Engineer: The surface this minibinder covers is a greasy helical stretch of methionines and leucines, bordered by lysines and arginines. It belongs to an iron ABC transporter substrate-binding protein from an unclassified Synechococcus.

The target sequence is MVSGEIMATIRFVNENREIVVAEGANLRLKALENQIDLYKMMAKLLNCGGNGQCGTCVVEIVEGAENLSPRTEAENRKLKRKPDTYRLACQTKVLGDVAVKTKP

The 72-residue starting binder is DLIFEAFVMEIRRRLKRFARENPDFDEDDLEKEFKKIMKELRSMKRFKELFREYSEEELEKRIQKYVDRNLQ

Structure prediction before any mutation:
Amino acid sequence: MVSGEIMATIRFVNENREIVVAEGANLRLKALENQIDLYKMMAKLLNCGGNGQCGTCVVEIVEGAENLSPRTEAENRKLKRKPDTYRLACQTKVLGDVAVKTKP
Amino acid sequence: DLIFEAFVMEIRRRLKRFARENPDFDEDDLEKEFKKIMKELRSMKRFKELFREYSEEELEKRIQKYVDRNLQ
């Protein structure tokens, strides 16, 4: 670990995997970089590219929601019918330790 | 299977159109649209044999396997 750099652990509960990322890392990008199967069938069919427009990179935050960037307006629109524990991975920056559940 | 791949690609095309025309869709809307598309394609001559050979549930499982292998 580099001195002075803030690191956070993302635990993917379904995959039983942990990854270490720098503070501010994009959750979607780090999941994909680490071969986490993030998308359901419909999301793969749609293939929106992770810009938040399609609302398909959905995860459930199991622990550490306080360690994530605030919800965006896109998340509020796309997740309005879901529990507050649901986030869009492409809209979520990891600021501290968090546990997430893919494909909720 | 060339017909099955064309089937998946037509589903993709229609879902992408739906997303463009309905930018506020959520996951439930997308699932509902997928089911609607399946019913529309059942009526097409091009895909009629697929629906004769497989139930909708079986086709969905085949689509799932296809996307997991090819569209990650």

How do they meet?

Analyst: Target Met41, Met42, Leu45 and Leu46 lie against nonpolar side chains from binder helices 1, 2 and 4, along with the binder's loop residue Phe25. Acidic binder residues pair with target Lys40, Lys44, Arg77, Arg81 and Lys82. All structures and effects on binding here are computed, not measured.

Engineer: If the binder carries Q64D, does its binding get stronger?

Analyst: Yes, it is predicted to get stronger. On binder helix 4, Gln64 rests against target Met41. Aspartate keeps that contact and adds a salt bridge to target Lys44, which probably outweighs both repulsion from target Asp37 and the loss of binder Gln72's hydrogen bond to that lysine. This becomes the running best, the base for further replacements.

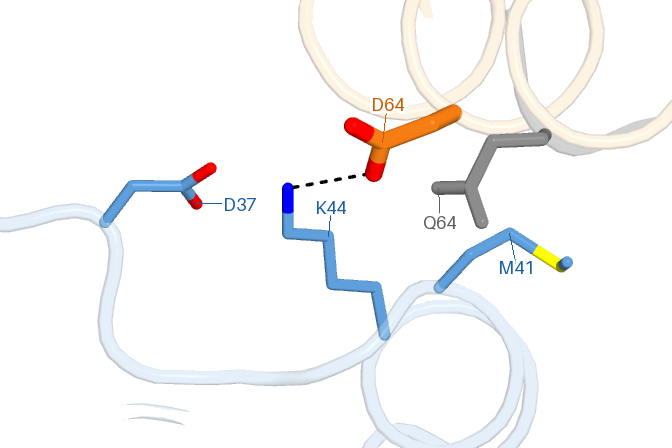
Q64D beside target Asp37, Met41 and Lys44, with the old side chain gray, the new one orange and target residues blue. Throughout, dashed lines are the polar contacts of just the one model drawn; the text follows the consensus of the predictions, so the two can differ.

Engineer: How does the F7L variant bind compared with the running best?

Analyst: Its predicted binding is about the same. Neither phenylalanine nor leucine at this helix 1 position makes lasting contact with the target, and the binder keeps Phe7.

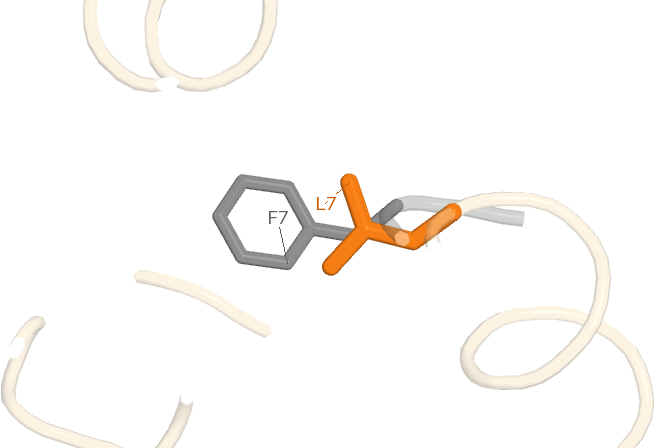
F7L, with no target residue near enough to draw.

Engineer: Does D24N compromise recognition of the target?

Analyst: No, modelled recognition is essentially unaffected. In the running best, this loop aspartate only grazes target Lys78, as does asparagine, so its charge seems dispensable. Binder Asp24 stays.

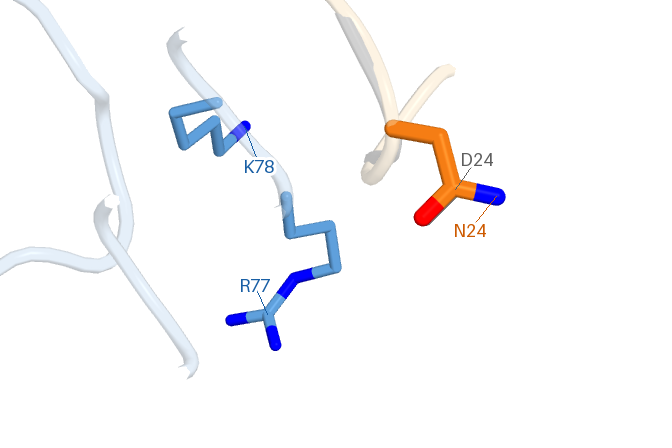
D24N with target Arg77 and Lys78.

Engineer: How does R12V fare?

Analyst: About equally, by prediction. Valine on helix 1 still touches target Leu45 but cannot make arginine's hydrogen bond to its backbone. Binder Lys16 also trades a hydrogen bond to the backbone of target Leu46 for packing, so these bonds appear replaceable. The binder retains Arg12.

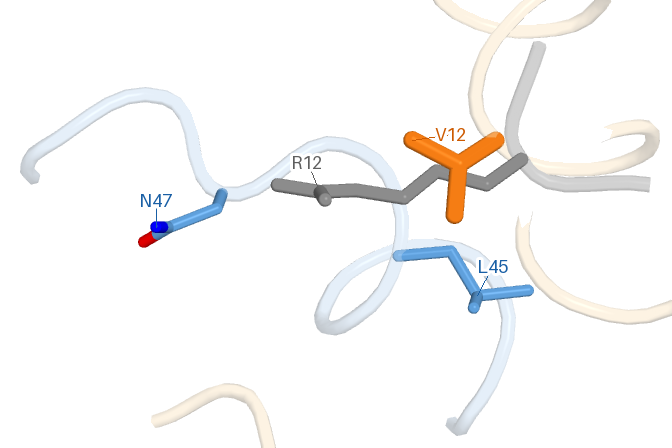
R12V with target Leu45 and Asn47.

Engineer: Would I11T/D29E tighten or loosen the grip?

Analyst: Neither, the predictions suggest. Binder position 11 just brushes target Leu45 with either side chain, and glutamate on helix 2 preserves the salt bridge from binder Asp29 to target Arg81. Neither replacement is kept.

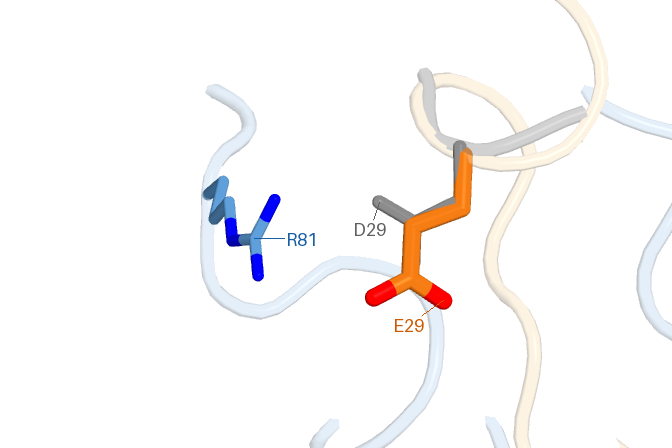
D29E with target Arg81.

Engineer: Say what R12D/D29A/D64A/D68E does to the interaction.

Analyst: It greatly loosens the modelled interaction. The alanines remove salt bridges to target Arg81 and Lys44, although binder Glu68 still pairs with the lysine. Binder Asp26 loses its bridge to target Arg81 too, and helix 1 loses its hydrogen bonds to the target backbone. The accumulated polar losses may explain it, but no single replacement can be blamed.

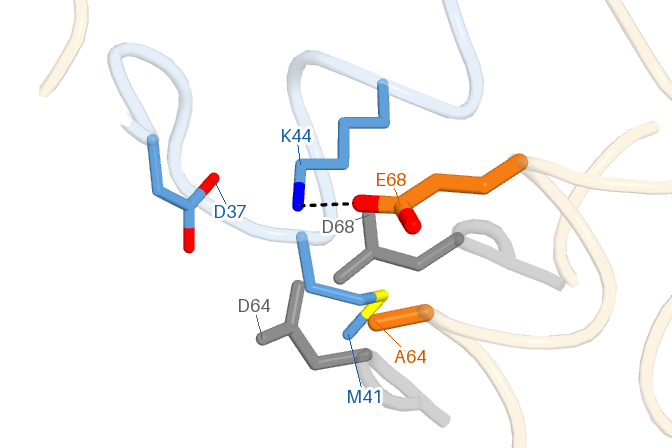
D68E and D64A with target Asp37, Met41 and Lys44.

Engineer: Would binding get stronger with D64M?

Analyst: No, it is expected to weaken instead. Methionine gives up the salt bridge to target Lys44 and hardly reaches target Met41. Even with target Asp37 nearby, a negative charge seems more useful here than a greasy chain, so binder Asp64 stays.

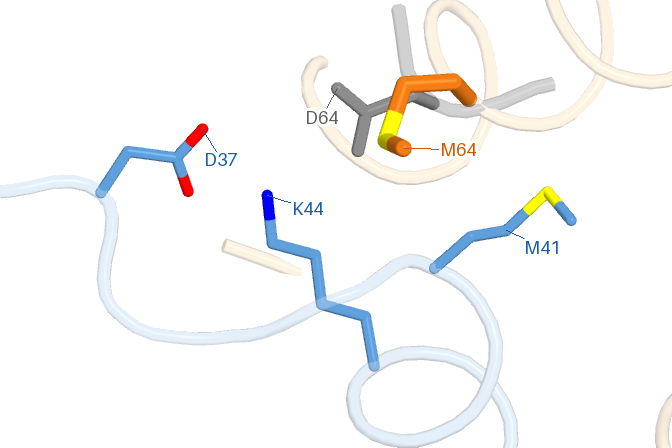
D64M with target Asp37, Met41 and Lys44.

Engineer: Describe how F25E/E60Y binds compared with the running best.

Analyst: It is predicted to bind more weakly. Binder Phe25 nestles against target Leu46 and Cys54, whereas glutamate retains only the backbone hydrogen bond to target Lys78. On helix 4, binder Tyr60 touches target Met41 as the glutamate there does. Losing the loop's ring is a plausible cause, though this variant does not isolate it.

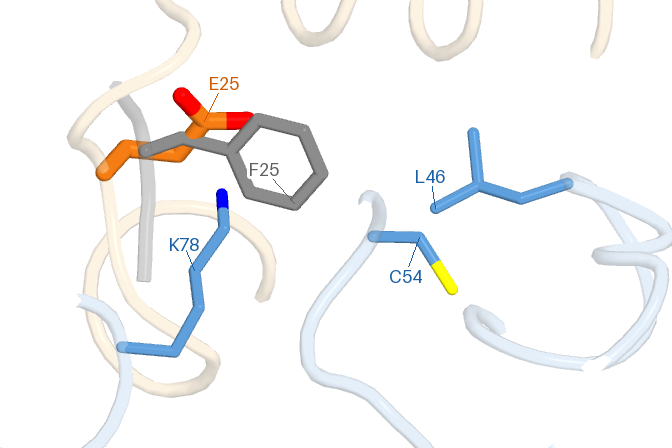
F25E with target Leu46, Cys54 and Lys78.

Engineer: Does E27F/F34W/E60A/V67A compromise recognition?

Analyst: Yes, computed recognition suffers. At binder position 27 on helix 2, phenylalanine exchanges a salt bridge to target Lys40 for broader packing that includes target Met42 and Lys82. However, binder Ala67 falls short of target Leu45, and binder Phe25 comes off target Leu46. Binder Trp34 and Ala60 keep their predecessors' partners. The new packing apparently cannot make up for the losses.

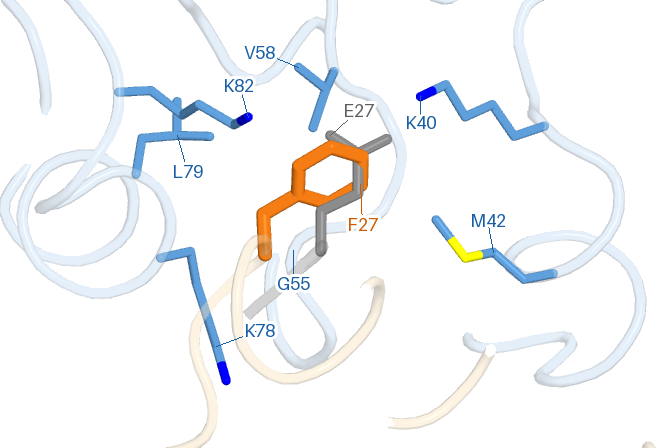
E27F with target Lys40, Met42, Val58, Lys78 and Lys82 among its neighbours.

Engineer: How does K16V/F25E/E60I/Q72H fare against the running best?

Analyst: Far worse, in the prediction. Binder Glu25 gains a salt bridge to target Arg81 but loses the phenylalanine's contacts with target Leu46, Cys54 and Lys78. Binder Val16 touches target Leu46 without lysine's hydrogen bond, and binder Asp64 parts from target Lys44. Little changes at binder positions 60 and 72. A new charge pair seems poor compensation for such widespread disruption.

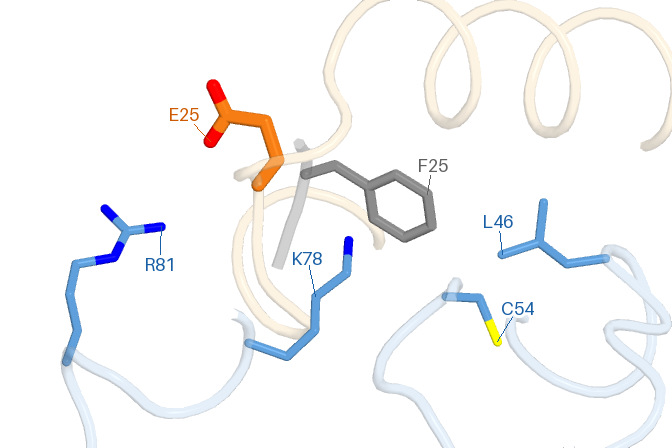
F25E with target Leu46, Cys54, Lys78 and Arg81.

Engineer: Would F7L/K16Y/E27L/K35Y tighten or loosen the grip?

Analyst: Tighten it, as modelled. Binder Tyr16 keeps the hydrogen bond to the backbone of target Leu46 and also leans on that residue. Binder Leu27 drops the salt bridge to target Lys40 but touches target Thr56 as well as Val58. Binder positions 7 and 35 stay out of contact, so added packing at 16 and 27 is the likeliest explanation, with their shares unknown. All four replacements enter the running best.

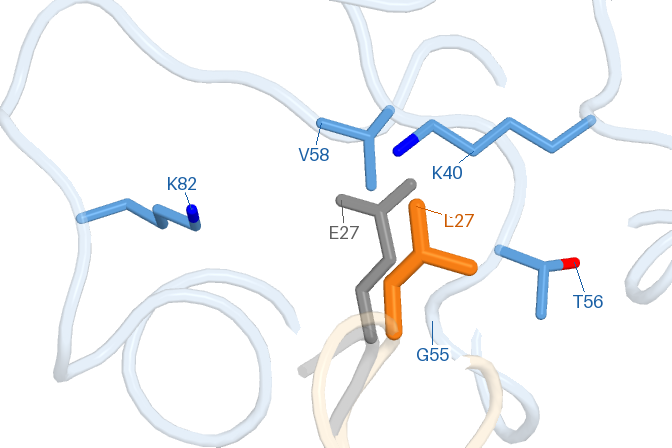
E27L with target Lys40, Gly55, Thr56, Val58 and Lys82.

Engineer: What does V8L/F25Y do to the interaction?

Analyst: Nothing notable; the predicted interaction holds. Binder Leu8 settles against target Leu45, which valine only skims. Binder Tyr25 keeps a ring against target Cys54 and adds a hydrogen bond to its backbone, but loses target Leu46. The gains and loss may cancel, and neither replacement is carried forward.

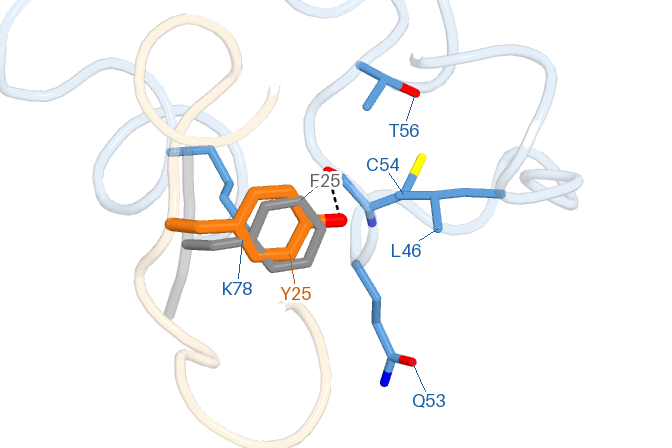
F25Y with target Leu46, Gln53, Cys54, Thr56 and Lys78.

Engineer: If the binder carries D28Y, does it bind more strongly?

Analyst: No, predicted binding weakens. Asp28 on binder helix 2 forms a salt bridge with target Lys82, while tyrosine merely brushes target Arg81. Some packing appears elsewhere, but this basic edge seems to prefer a carboxylate, and the aspartate stays.

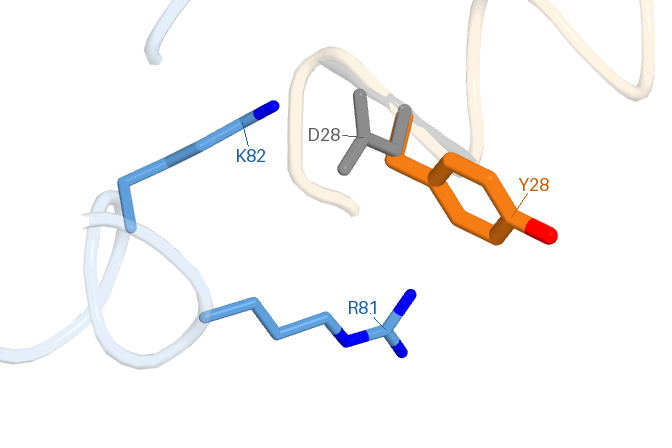
D28Y with target Arg81 and Lys82.

Engineer: How does the V8I variant bind by comparison?

Analyst: Much as the running best does, computationally. Isoleucine on helix 1 makes only glancing contact with target Leu45, like valine. Binder Ile63 gains contact with that leucine to no evident benefit, and binder Val8 remains.

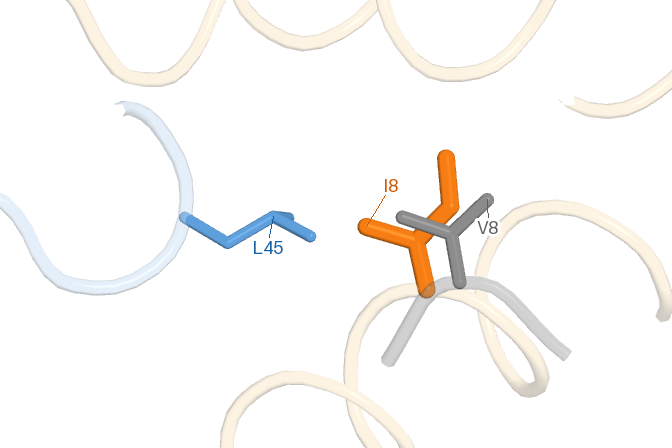
V8I with target Leu45.

Engineer: Does L15K/L27Q/F34I/E60K compromise recognition?

Analyst: Yes, predicted recognition is severely compromised, and no reliable bound arrangement emerges, so the new contacts are unknown. In the running best, binder Leu15 and Phe34 cover target Leu45, binder Leu27 meets target Thr56 and Val58, and binder Glu60 meets target Met41. Adding charge and polarity to this packing while removing a ring could well undo it.

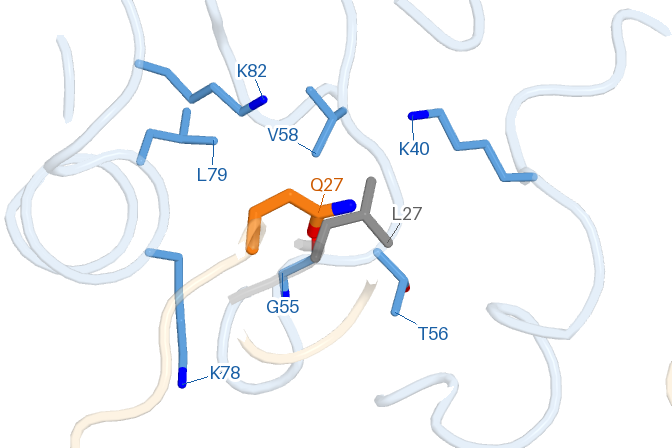
L27Q with nearby target residues including Lys40, Thr56 and Val58.

Engineer: Briefly, how does D28W/F34W/E60V/D64A fare?

Analyst: Far worse by prediction, again with a placement too uncertain to read contacts from. It removes the aspartates that pair with target Lys82 and Lys44 and alters side chains lying against target Met41. Replacing either aspartate alone is unfavorable in D28Y and D64M, so their loss probably contributes.

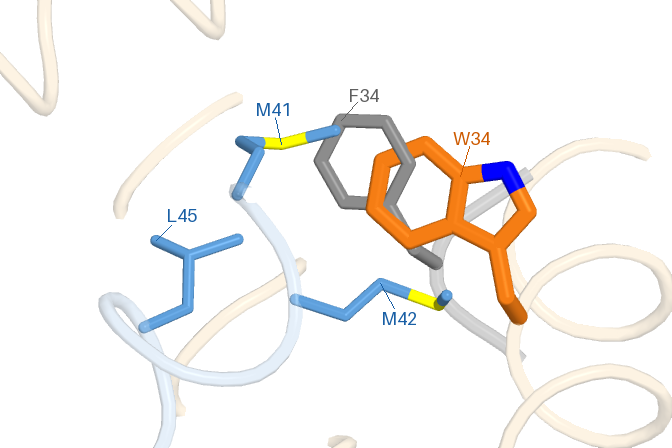
F34W with target Met41, Met42 and Leu45.

Engineer: Would L27M/D68N tighten or loosen the grip?

Analyst: It is predicted to tighten it. Binder Met27, longer and more flexible than leucine, keeps target Thr56 and exchanges target Val58 for Lys40, Met42 and Ala43. On helix 4, binder Asn68 turns the salt bridge to target Lys44 into a hydrogen bond and removes a negative charge near target Asp37. Better packing, less repulsion or both may be responsible. Both replacements join the running best.

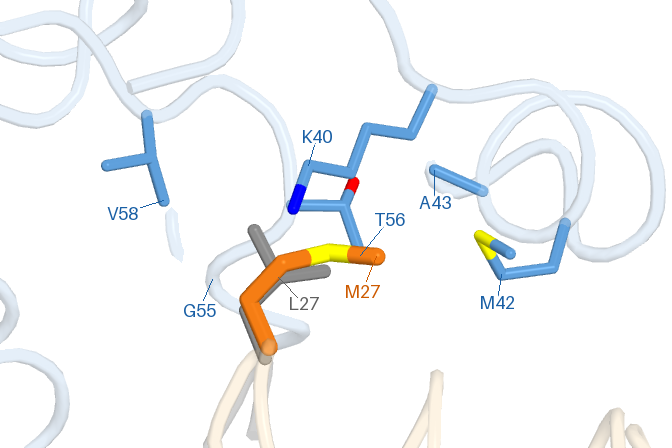
L27M with target Lys40, Met42, Ala43, Gly55, Thr56 and Val58.

Engineer: Say what L15F/Y16W/A19I/E60V does to the interaction.

Analyst: It loosens the computed interaction sharply. Each replaced position keeps its partners, and binder Phe15 adds target Met42 and Leu46. Yet binder Phe25 loses target Leu46, and binder Met27 loses target Met42 and Ala43. The extra bulk on helix 1 may displace these neighbours, though a role for E60V cannot be excluded.

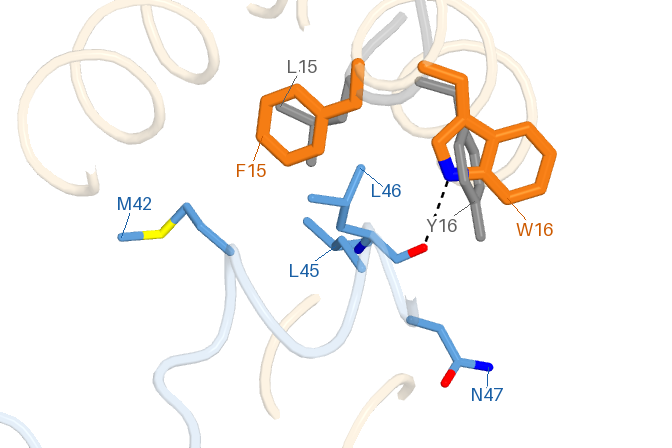
L15F and Y16W with target Met42, Leu45, Leu46 and Asn47.

Engineer: With F34V, would binding get stronger?

Analyst: No, it is predicted to become much weaker. Phe34 on binder helix 2 spans target Met41, Met42 and Leu45, of which valine reaches only Met42. Binder Leu15 also comes off target Leu45, binder Arg12 loses its hydrogen bond there, and binder Met27 leaves target Met42. The ring seems to support the surrounding interface, and it stays.

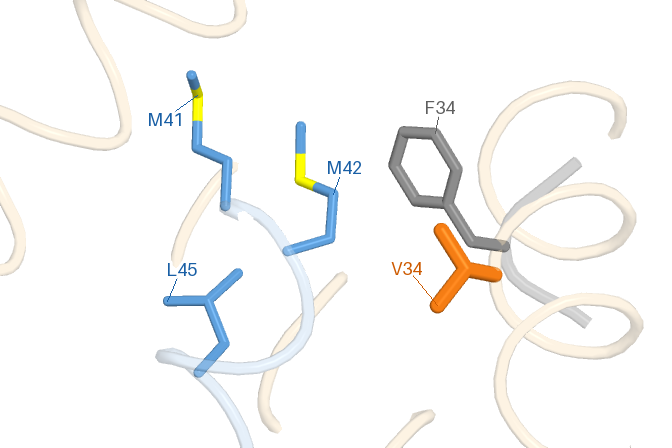
F34V with target Met41, Met42 and Leu45.

Engineer: Which design comes out best overall?

Analyst: The one carrying F7L/K16Y/E27M/K35Y/Q64D/D68N relative to the start. Its predicted binding is far better, and its interface is modelled with confidence.

Its sequence is DLIFEALVMEIRRRLYRFARENPDFDMDDLEKEFYKIMKELRSMKRFKELFREYSEEELEKRIDKYVNRNLQ

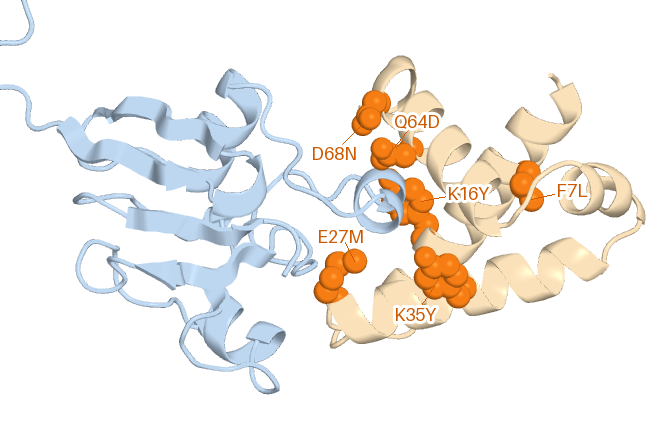
The final complex, with the target pale blue, the binder pale orange and side chains that differ from the start as orange spheres.

Engineer: What does this target want from a binder?

Analyst: The predictions favor a closely fitted nonpolar cover over target Met41, Met42, Leu45 and Leu46. Binder Phe34 has the clearest support, with Leu15, Ala19, Leu30, Ile63 and Val67 completing that face. An aromatic ring at binder position 25 appears to suit target Cys54. Tyrosine at 16 and a flexible hydrophobic chain at 27 are favored too, though only ever alongside other replacements.

Around that core, the predictions favor binder aspartates at 64 for target Lys44 and at 28 for target Lys82, while acids at 26 and 29 meet target Arg81. At binder position 68, close to target Asp37, a neutral hydrogen-bonding side chain seems sufficient.

They argue against shrinking binder Phe34 or giving up Asp28 or Asp64. With less certainty, because the replacements come in groups, they also disfavor charge at binder positions 15 and 25 and several larger side chains together on helix 1. Every variant replacing binder Glu60 does worse, but none tests it alone. The replacements at binder positions 7, 8, 11 and 24 make little predicted difference, so the priority is the fit over the greasy helix and the charge pairs at its rim.